Designing a minibinder against D,D-heptose 1,7-bisphosphate phosphatase

The target is bacterial D,D-heptose 1,7-bisphosphate phosphatase.

Target sequence: MKVIFLDRDGVINRDRPDHVKAWSEFEFLPGSLEAIRLLSNNGYSIILITNQSAVNRRLITEKGLAIIHERMIRRIEETGGRIEAIYFCPHTPDQGCECRKPKPGLIYKAQADYKLDLSKTCMIGDSLKDIECGWKAGCGKTVLVRTGKGKKTEPLLQKDGPKPDFIADDLLAAGKWLLT

Starting binder sequence: MDEERARRLFARYIDEIRERAGDDLVSFEAEPTVDERGEEEFVFAITSTAPNGATAQQVRYVPPAELEA

Modelled complex:
Amino acid sequence: MKVIFLDRDGVINRDRPDHVKAWSEFEFLPGSLEAIRLLSNNGYSIILITNQSAVNRRLITEKGLAIIHERMIRRIEETGGRIEAIYFCPHTPDQGCECRKPKPGLIYKAQADYKLDLSKTCMIGDSLKDIECGWKAGCGKTVLVRTGKGKKTEPLLQKDGPKPDFIADDLLAAGKWLLT
Amino acid sequence: MDEERARRLFARYIDEIRERAGDDLVSFEAEPTVDERGEEEFVFAITSTAPNGATAQQVRYVPPAELEA
Repeated sequence: MKVIFLDRDGVINRDRPDHVKAWSEFEFLPGSLEAIRLLSNNGYSIILITNQSAVNRRLITEKGLAIIHERMIRRIEETGGRIEAIYFCPHTPDQGCECRKPKPGLIYKAQADYKLDLSKTCMIGDSLKDIECGWKAGCGKTVLVRTGKGKKTEPLLQKDGPKPDFIADDLLAAGKWLLT
Repeated sequence: MDEERARRLFARYIDEIRERAGDDLVSFEAEPTVDERGEEEFVFAITSTAPNGATAQQVRYVPPAELEA
């Protein structure tokens, strides 16, 4: 099973400072549907790895989040793509959990569920916490996209810290790079 | 539709997720909602939650016609 781990916000959909709280607030980024279709049709299983603190901030319920995710998946499937599963952390930073990125707990649960060799996986995200999460988990590759927070993240990459294997303008560019 | 009917419709799928999840807590819900045309539909969600709070979510859409079959 060839797996790509994706962040949701800033990678698939437009990042919102006030959180995505309903389907009406969810907007696919240009090229994201095409990228998911491309990767799905070229032997990858796509698993989402997302921090969703809006749940524990009481801005959305888990039920509301499920509705958003079903609508997103339906649109992805209509364009020929596929999402295998969605892993989320509902915690705020102050709650001290083990699953909120950059901690690798979401990836470890996916690893246990699907019995993955993480050295053969790739984590794609728009922020430092995504690159750190993939690195801490032992993902074979990490990719930073410049959508979402990615342009602000790129200058924050530390010389002696985890570095992405590629920096892409968007998810479609990342997908094309992975297929080369 | 109620949760019991949804459980029967997706029993095999729920069992596959339980096998995958091992000892993690598994739950499911069938959420009634409306589509863009105002027609009733259901969103079926199966979740598994590790002790550290990490949550896996699987979602499915079920049109009313399939539920009445």

All structures and binding effects here are computed predictions, and experiments might show something different.

The first variant, Asp24Asn/Gln58Ile/Val59Asn, is predicted to bind far more loosely than its parent, the starting design. In the parent, Asp24 forms a salt bridge with target Lys109, Gln58 hydrogen-bonds to target Tyr114 and the Glu84 backbone, and Val59 rests against target Ala66, His69 and Glu70. The variant cannot be placed reliably on the target. Losing a charge, hydrogen bonds or nonpolar packing could each be responsible, and the parent is kept.

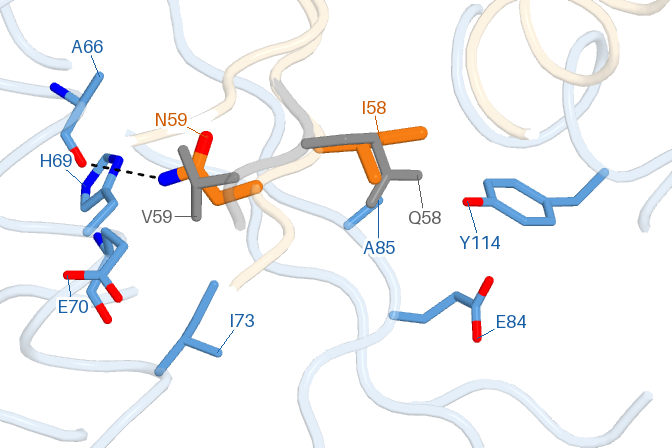
Val59Asn and Gln58Ile near target Ala66, His69, Glu70, Glu84 and Tyr114, with old side chains gray, new ones orange and target residues blue. Throughout, dashed lines are the polar contacts of just the one model drawn; the description keeps to bonds found in a majority of the models.

Against the parent, Asn52Tyr is expected to bind much more weakly. Asn52 lies in a binder loop against target Glu98. With tyrosine there, no dependable complex emerges, which suggests that the site has little room for an aromatic ring.

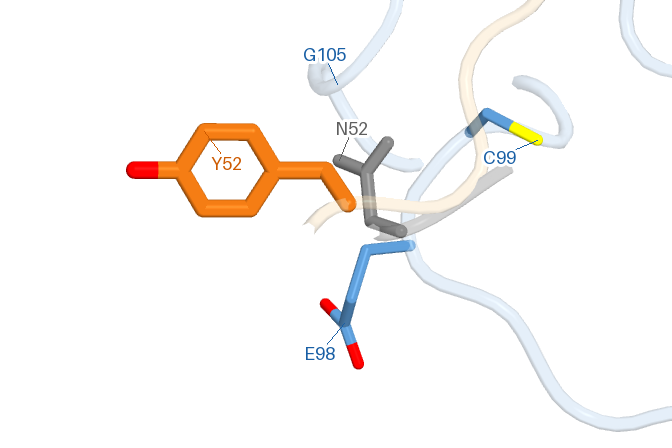
Asn52Tyr beside target Glu98, Cys99 and Gly105.

In this model, Glu29Gln leaves the binder about as good at binding as before. Glu29, on the binder's first strand, forms a salt bridge with target Lys63, whereas neutral glutamine only grazes it. The charge pair apparently contributes little, and the mutation is not carried forward.

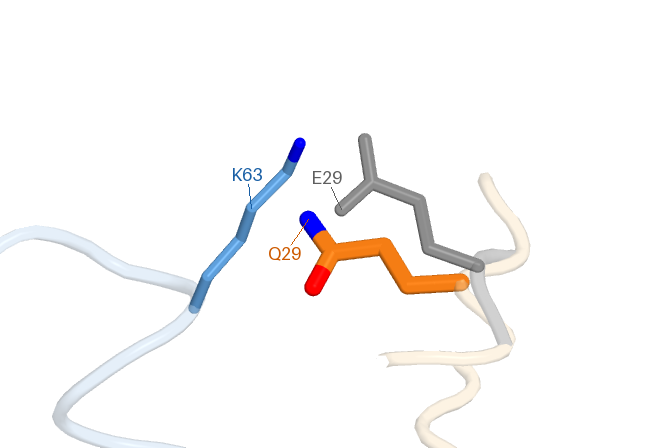
Glu29Gln beside target Lys63.

If the binder acquires Glu41Arg/Ala50Leu/Tyr61Gln, the complex is predicted to be far less stable. In the parent, Glu41 pairs with target Arg71 and Arg74, Ala50 brushes target Lys109, and Tyr61 lies against target Glu70 and Arg74. The new contacts are uncertain. An arginine facing two arginines could well be repelled, but this variant does not separate the three changes.

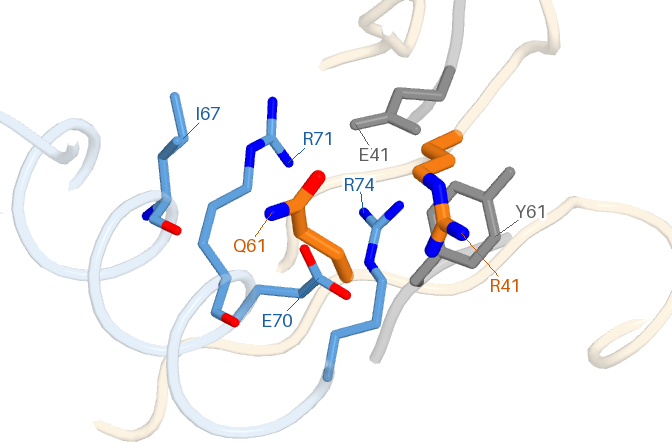
Tyr61Gln and Glu41Arg overlaid on the parent's pose, near target Ile67, Glu70, Arg71 and Arg74.

With Glu16Arg/Arg18Leu/Gln58Ser, the binder is computed to hold the target much more loosely. Binder helix positions 16 and 18 make no lasting target contact before or after. On the third strand, Ser58 scarcely reaches target Glu84, giving up glutamine's hydrogen bonds and its packing against target Ala85. The shorter side chain is a likely cause, although the helix mutations could act through the fold.

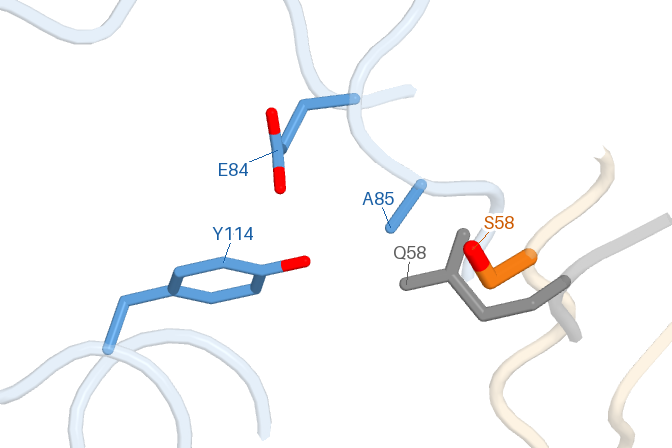
Gln58Ser near target Glu84, Ala85 and Tyr114.

Compared with the parent, Arg20Met/Ala21Val/Thr49Ser is predicted to bind more weakly. Binder Met20 lies against target Asp113 and Tyr114 as arginine did, position 21 still skims Asp113, and position 49 loses a marginal touch on target Lys109. Elsewhere some contacts form and others break, including the hydrogen bond from the binder's Val34 backbone to target Arg71. No single cause stands out.

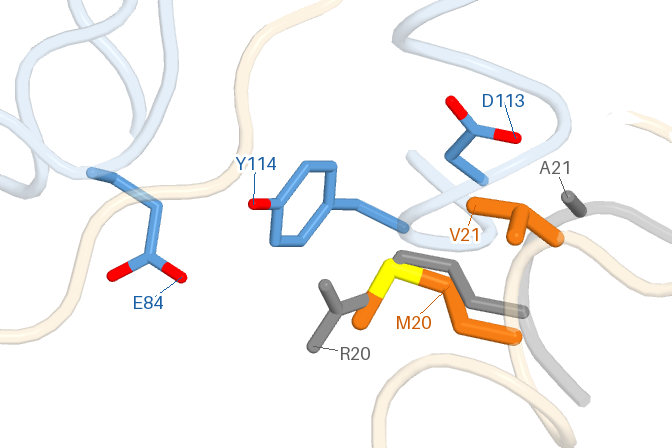
Arg20Met and Ala21Val near target Glu84, Asp113 and Tyr114.

As modelled, Ser48Tyr makes the binder far worse at binding. Ser48, on its second strand, hydrogen-bonds to target Lys109, while the variant finds no convincing placement. Tyrosine also has a hydroxyl, but carries it on a large ring that probably overshoots the lysine and crowds the site.

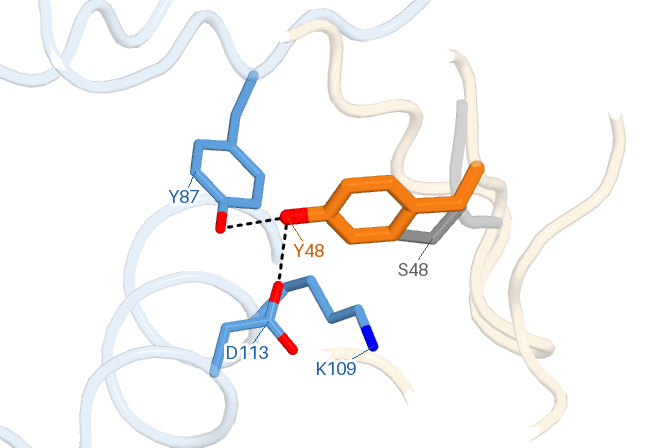
Ser48Tyr near target Tyr87, Lys109 and Asp113.

Given Glu31Trp/Glu41Asp/Ala54Gln, the complex is expected to be much less stable. The parent's Glu31 pairs with target Lys63, its Glu41 reaches target Arg71 and Arg74, and its Ala54 nestles among target Cys99, Leu106 and Lys109. The variant's position is unresolved. Glutamine may overfill the alanine's space, though the bulky tryptophan or shorter aspartate could also matter.

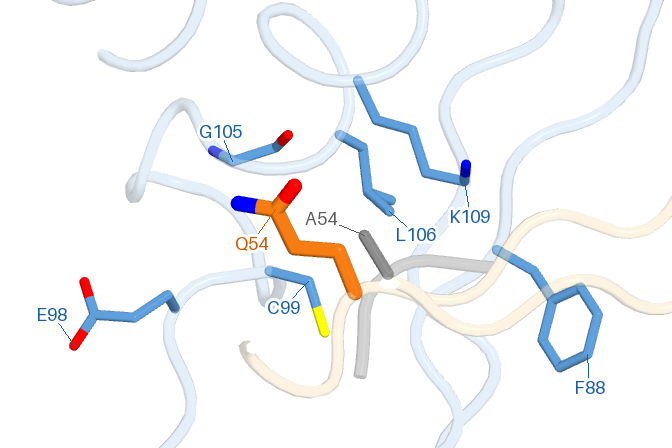
Ala54Gln among target Phe88, Cys99, Gly105, Leu106 and Lys109.

Tyr61Gln alone is predicted to make the binder hold the target far more tightly. In this binder loop, tyrosine lies against target Glu70 and Arg74, and glutamine keeps only the Glu70 contact. Meanwhile binder Thr33 meets target Ile67, and binder Arg60 gains a salt bridge to target Glu77. A slimmer polar side chain may let the binder settle better against this charged helix. The earlier loss with Glu41Arg/Ala50Leu/Tyr61Gln therefore points to one or both of the other mutations. This variant becomes the parent.

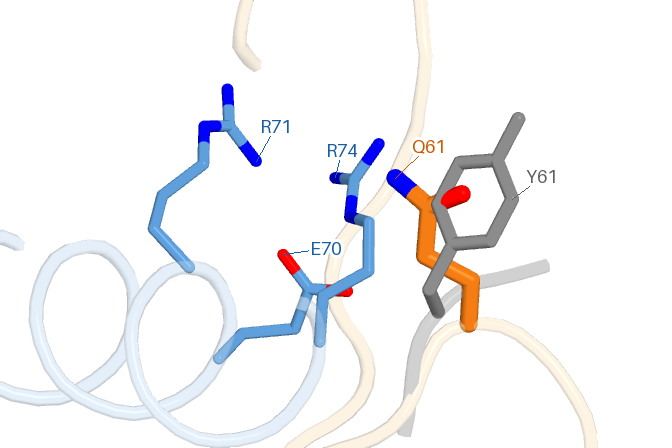
Tyr61Gln beside target Glu70, Arg71 and Arg74.

Set against the new parent, Ser27Glu/Phe28Leu/Thr55Val has weaker predicted binding. Binder positions 27 and 28 stay out of steady contact, and Val55 keeps threonine's backbone hydrogen bond and packing with target Phe88. Binder Thr33 leaves target Ile67, and binder Glu41 approaches the like-charged target Glu70, suggesting a less favorable seating.

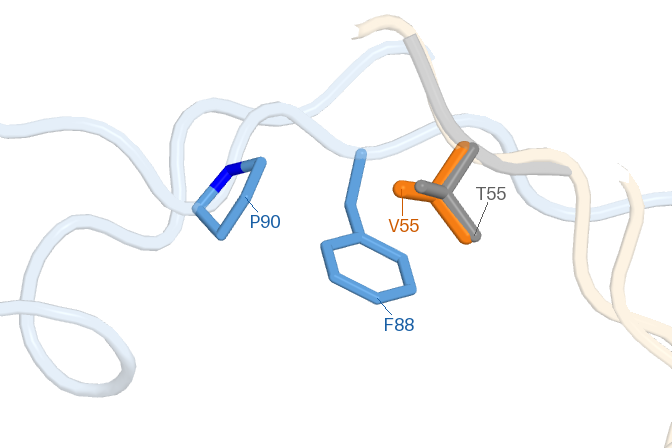
Thr55Val beside target Phe88 and Pro90.

In the model, Pro63Ser leaves the binder worse at binding. Neither residue at this loop position makes steady target contact, yet binder Thr33 and Arg60 lose their partners, target Ile67 and Glu77. Proline restricts the backbone, so it may help hold the neighboring interface in shape.

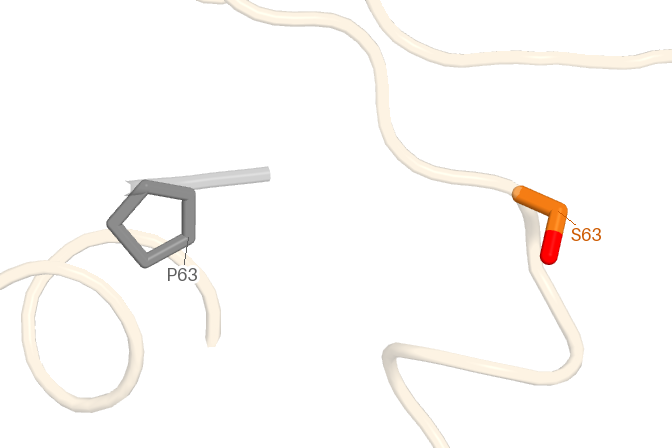
Pro63Ser with the parent overlaid on the variant's pose and no target residue near enough to draw.

Should the binder gain Ala21Asp/Asn52Asp/Ala56Ser, the predicted complex becomes far less stable. In the parent, Ala21 is near target Asp113, Asn52 is near target Glu98, and Ala56 sits against target Tyr87. No trustworthy arrangement is found for the variant. Both new aspartates would face acidic residues, and serine would add polarity to a nonpolar contact, so any of the three may contribute.

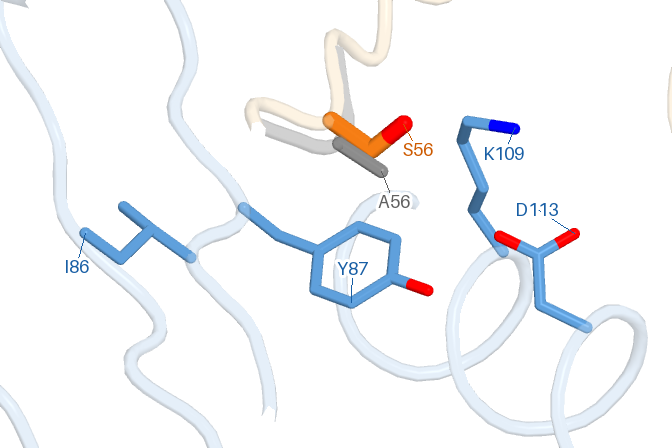
Ala56Ser near target Ile86, Tyr87, Lys109 and Asp113.

Carrying Val43Lys, the binder is expected to bind much more loosely. Its Val43, on the second strand, rests against target Glu70. Lysine might seem a natural partner for that acid, but the variant has no well-defined binding mode. The position probably needs compact nonpolar packing, and valine also suits a strand better.

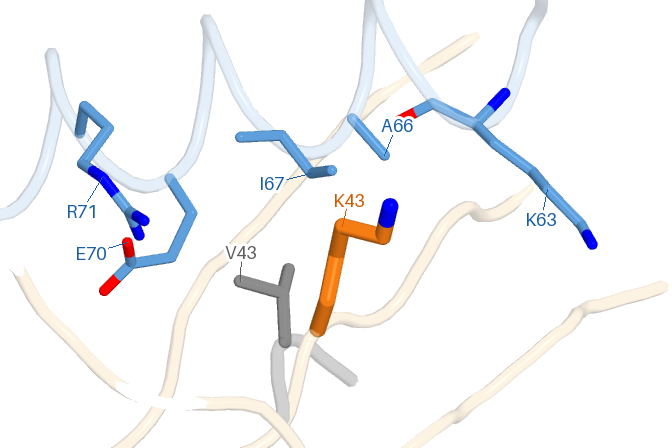
Val43Lys overlaid on the parent's pose, near target Lys63, Ala66, Ile67, Glu70 and Arg71.

Relative to the parent, Ala50Asp/Ala56Phe/Gln61Lys is computed to bind far more weakly. The original binder residues touch target Lys109 (lightly), Tyr87 and Glu70, respectively. Although both new charges look complementary, the variant cannot be positioned with confidence. Crowding of target Tyr87 by phenylalanine is plausible, but that change is not tested alone.

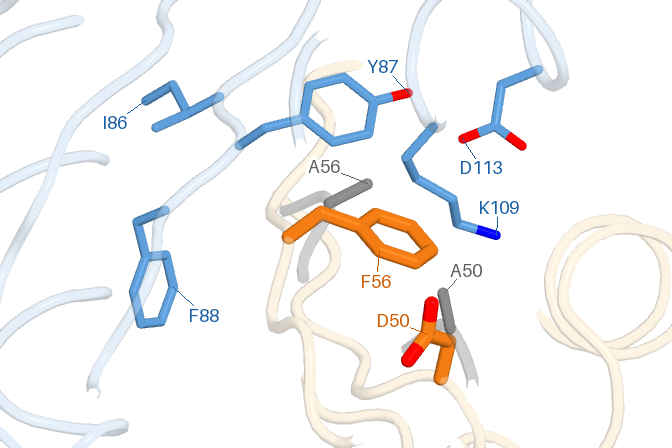
Ala56Phe and Ala50Asp near target Tyr87, Phe88, Lys109 and Asp113.

Modelled on its own, Thr55Val makes the binder worse at binding. Valine preserves the third strand's backbone hydrogen bond and packing with target Phe88, and adds contact with target Pro90. However, binder Thr33 and Arg60 part from target Ile67 and Glu77. These distant losses may outweigh the local gain.

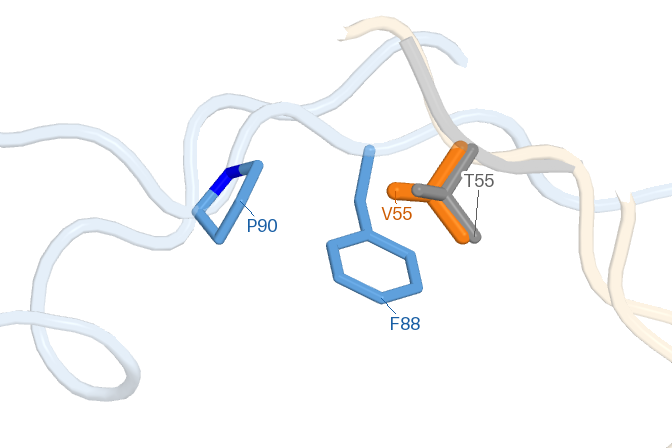
Thr55Val next to target Phe88 and Pro90.

If Arg20Ile/Val34Met/Gly53Ser is introduced, the complex is predicted to lose much of its stability. The parent's Arg20 lies along target Asp113 and Tyr114, its Val34 backbone bonds to target Arg71, and its Gly53 skims target Phe88, Pro90, His91 and Cys99. The variant's contacts cannot be assigned. Isoleucine may lack arginine's reach, or serine may not fit where glycine does.

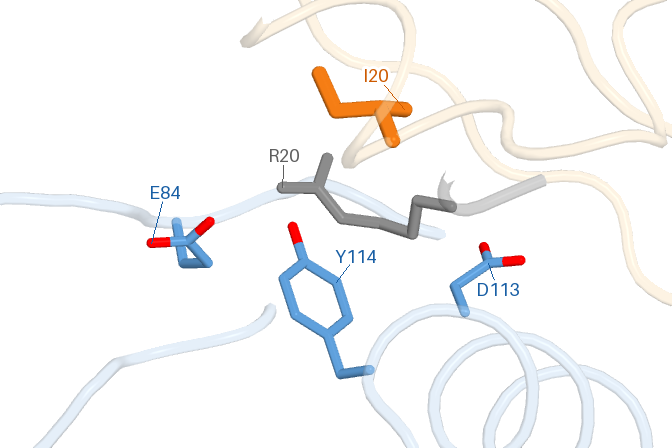
Arg20Ile overlaid on the parent's pose, near target Glu84, Asp113 and Tyr114.

With Glu31Val/Thr55Val/Glu68Leu, the binder is predicted to bind more tightly. Binder Val31 keeps glutamate's contact with target Lys63 and adds target Ile67. Binder Val55 retains the Phe88 contacts, and position 68 makes no steady contact either way. Binder Ala50 also closes on target Lys109, and binder Asn52 hydrogen-bonds to the target's Gly105 backbone. Since Thr55Val alone is unfavorable, the gain presumably depends on one or both companions, with nonpolar packing by Val31 the most direct explanation. All three mutations pass into the new parent.

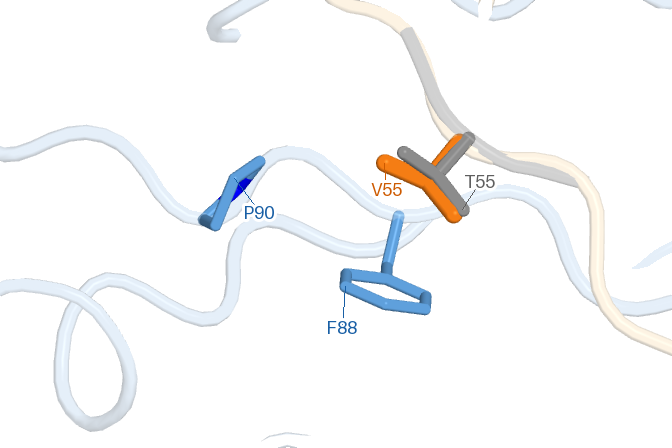
Thr55Val with target Phe88 and Pro90.

Against this parent, Arg18Glu is expected to bind more weakly. Neither side chain at this binder helix position steadily contacts the target, although binder Arg60 loses its salt bridge to target Glu77. The contacts offer no direct explanation; reversing the charge may disturb the binder itself. The parent is kept.

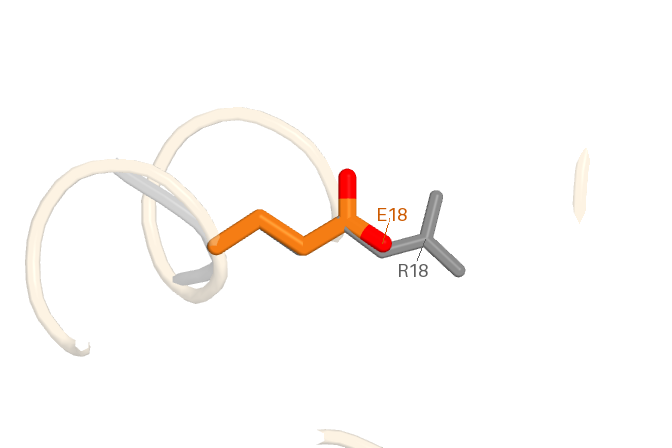
Arg18Glu, with no target residue close enough to be shown.

The best design overall is Glu31Val/Thr55Val/Tyr61Gln/Glu68Leu, which has a confidently modelled interface and is predicted to bind far better than the starting design.

Final binder sequence: MDEERARRLFARYIDEIRERAGDDLVSFEAVPTVDERGEEEFVFAITSTAPNGAVAQQVRQVPPAELLA

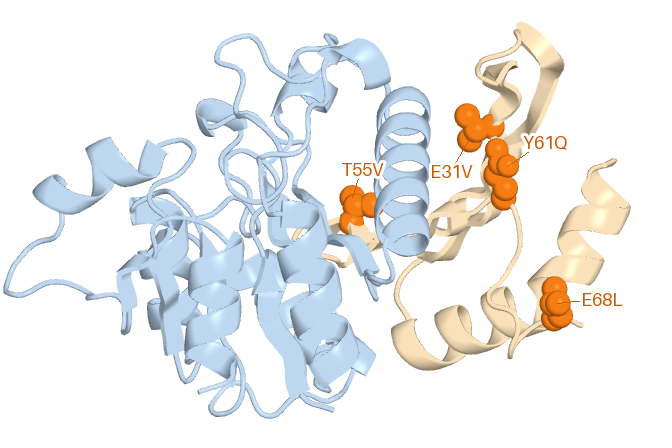
The final complex, with the target pale blue, the binder pale orange and side chains that differ from the start as orange spheres.

The predictions favor a binder whose third strand pairs with the target's strand, through backbone hydrogen bonds from positions 55 and 57 to target Phe88 and Ile86. Along that binder strand, the favored design keeps small alanines at 54 and 56, hydrogen-bonding glutamines at 57 and 58, and valine at 59. Facing the target helix that bears Lys63 to Glu77, it uses compact Val31, Thr33 and Val43, charge partners in Glu41 and Arg60, and glutamine in place of tyrosine at 61, the clearest single gain. Binder Asp24, Ser48 and Ala50 surround target Lys109, while binder Arg20 covers target Asp113 and Tyr114.

The predictions disfavor tyrosine at binder position 48 or 52, lysine at 43, and Thr55Val by itself. Less certainly, because the evidence comes from combined mutations, they disfavor replacing Gln58, enlarging Ala54 or Ala56, and placing like charges face to face. They also favor keeping binder Pro63 and Arg18, which appear to matter without steadily touching the target.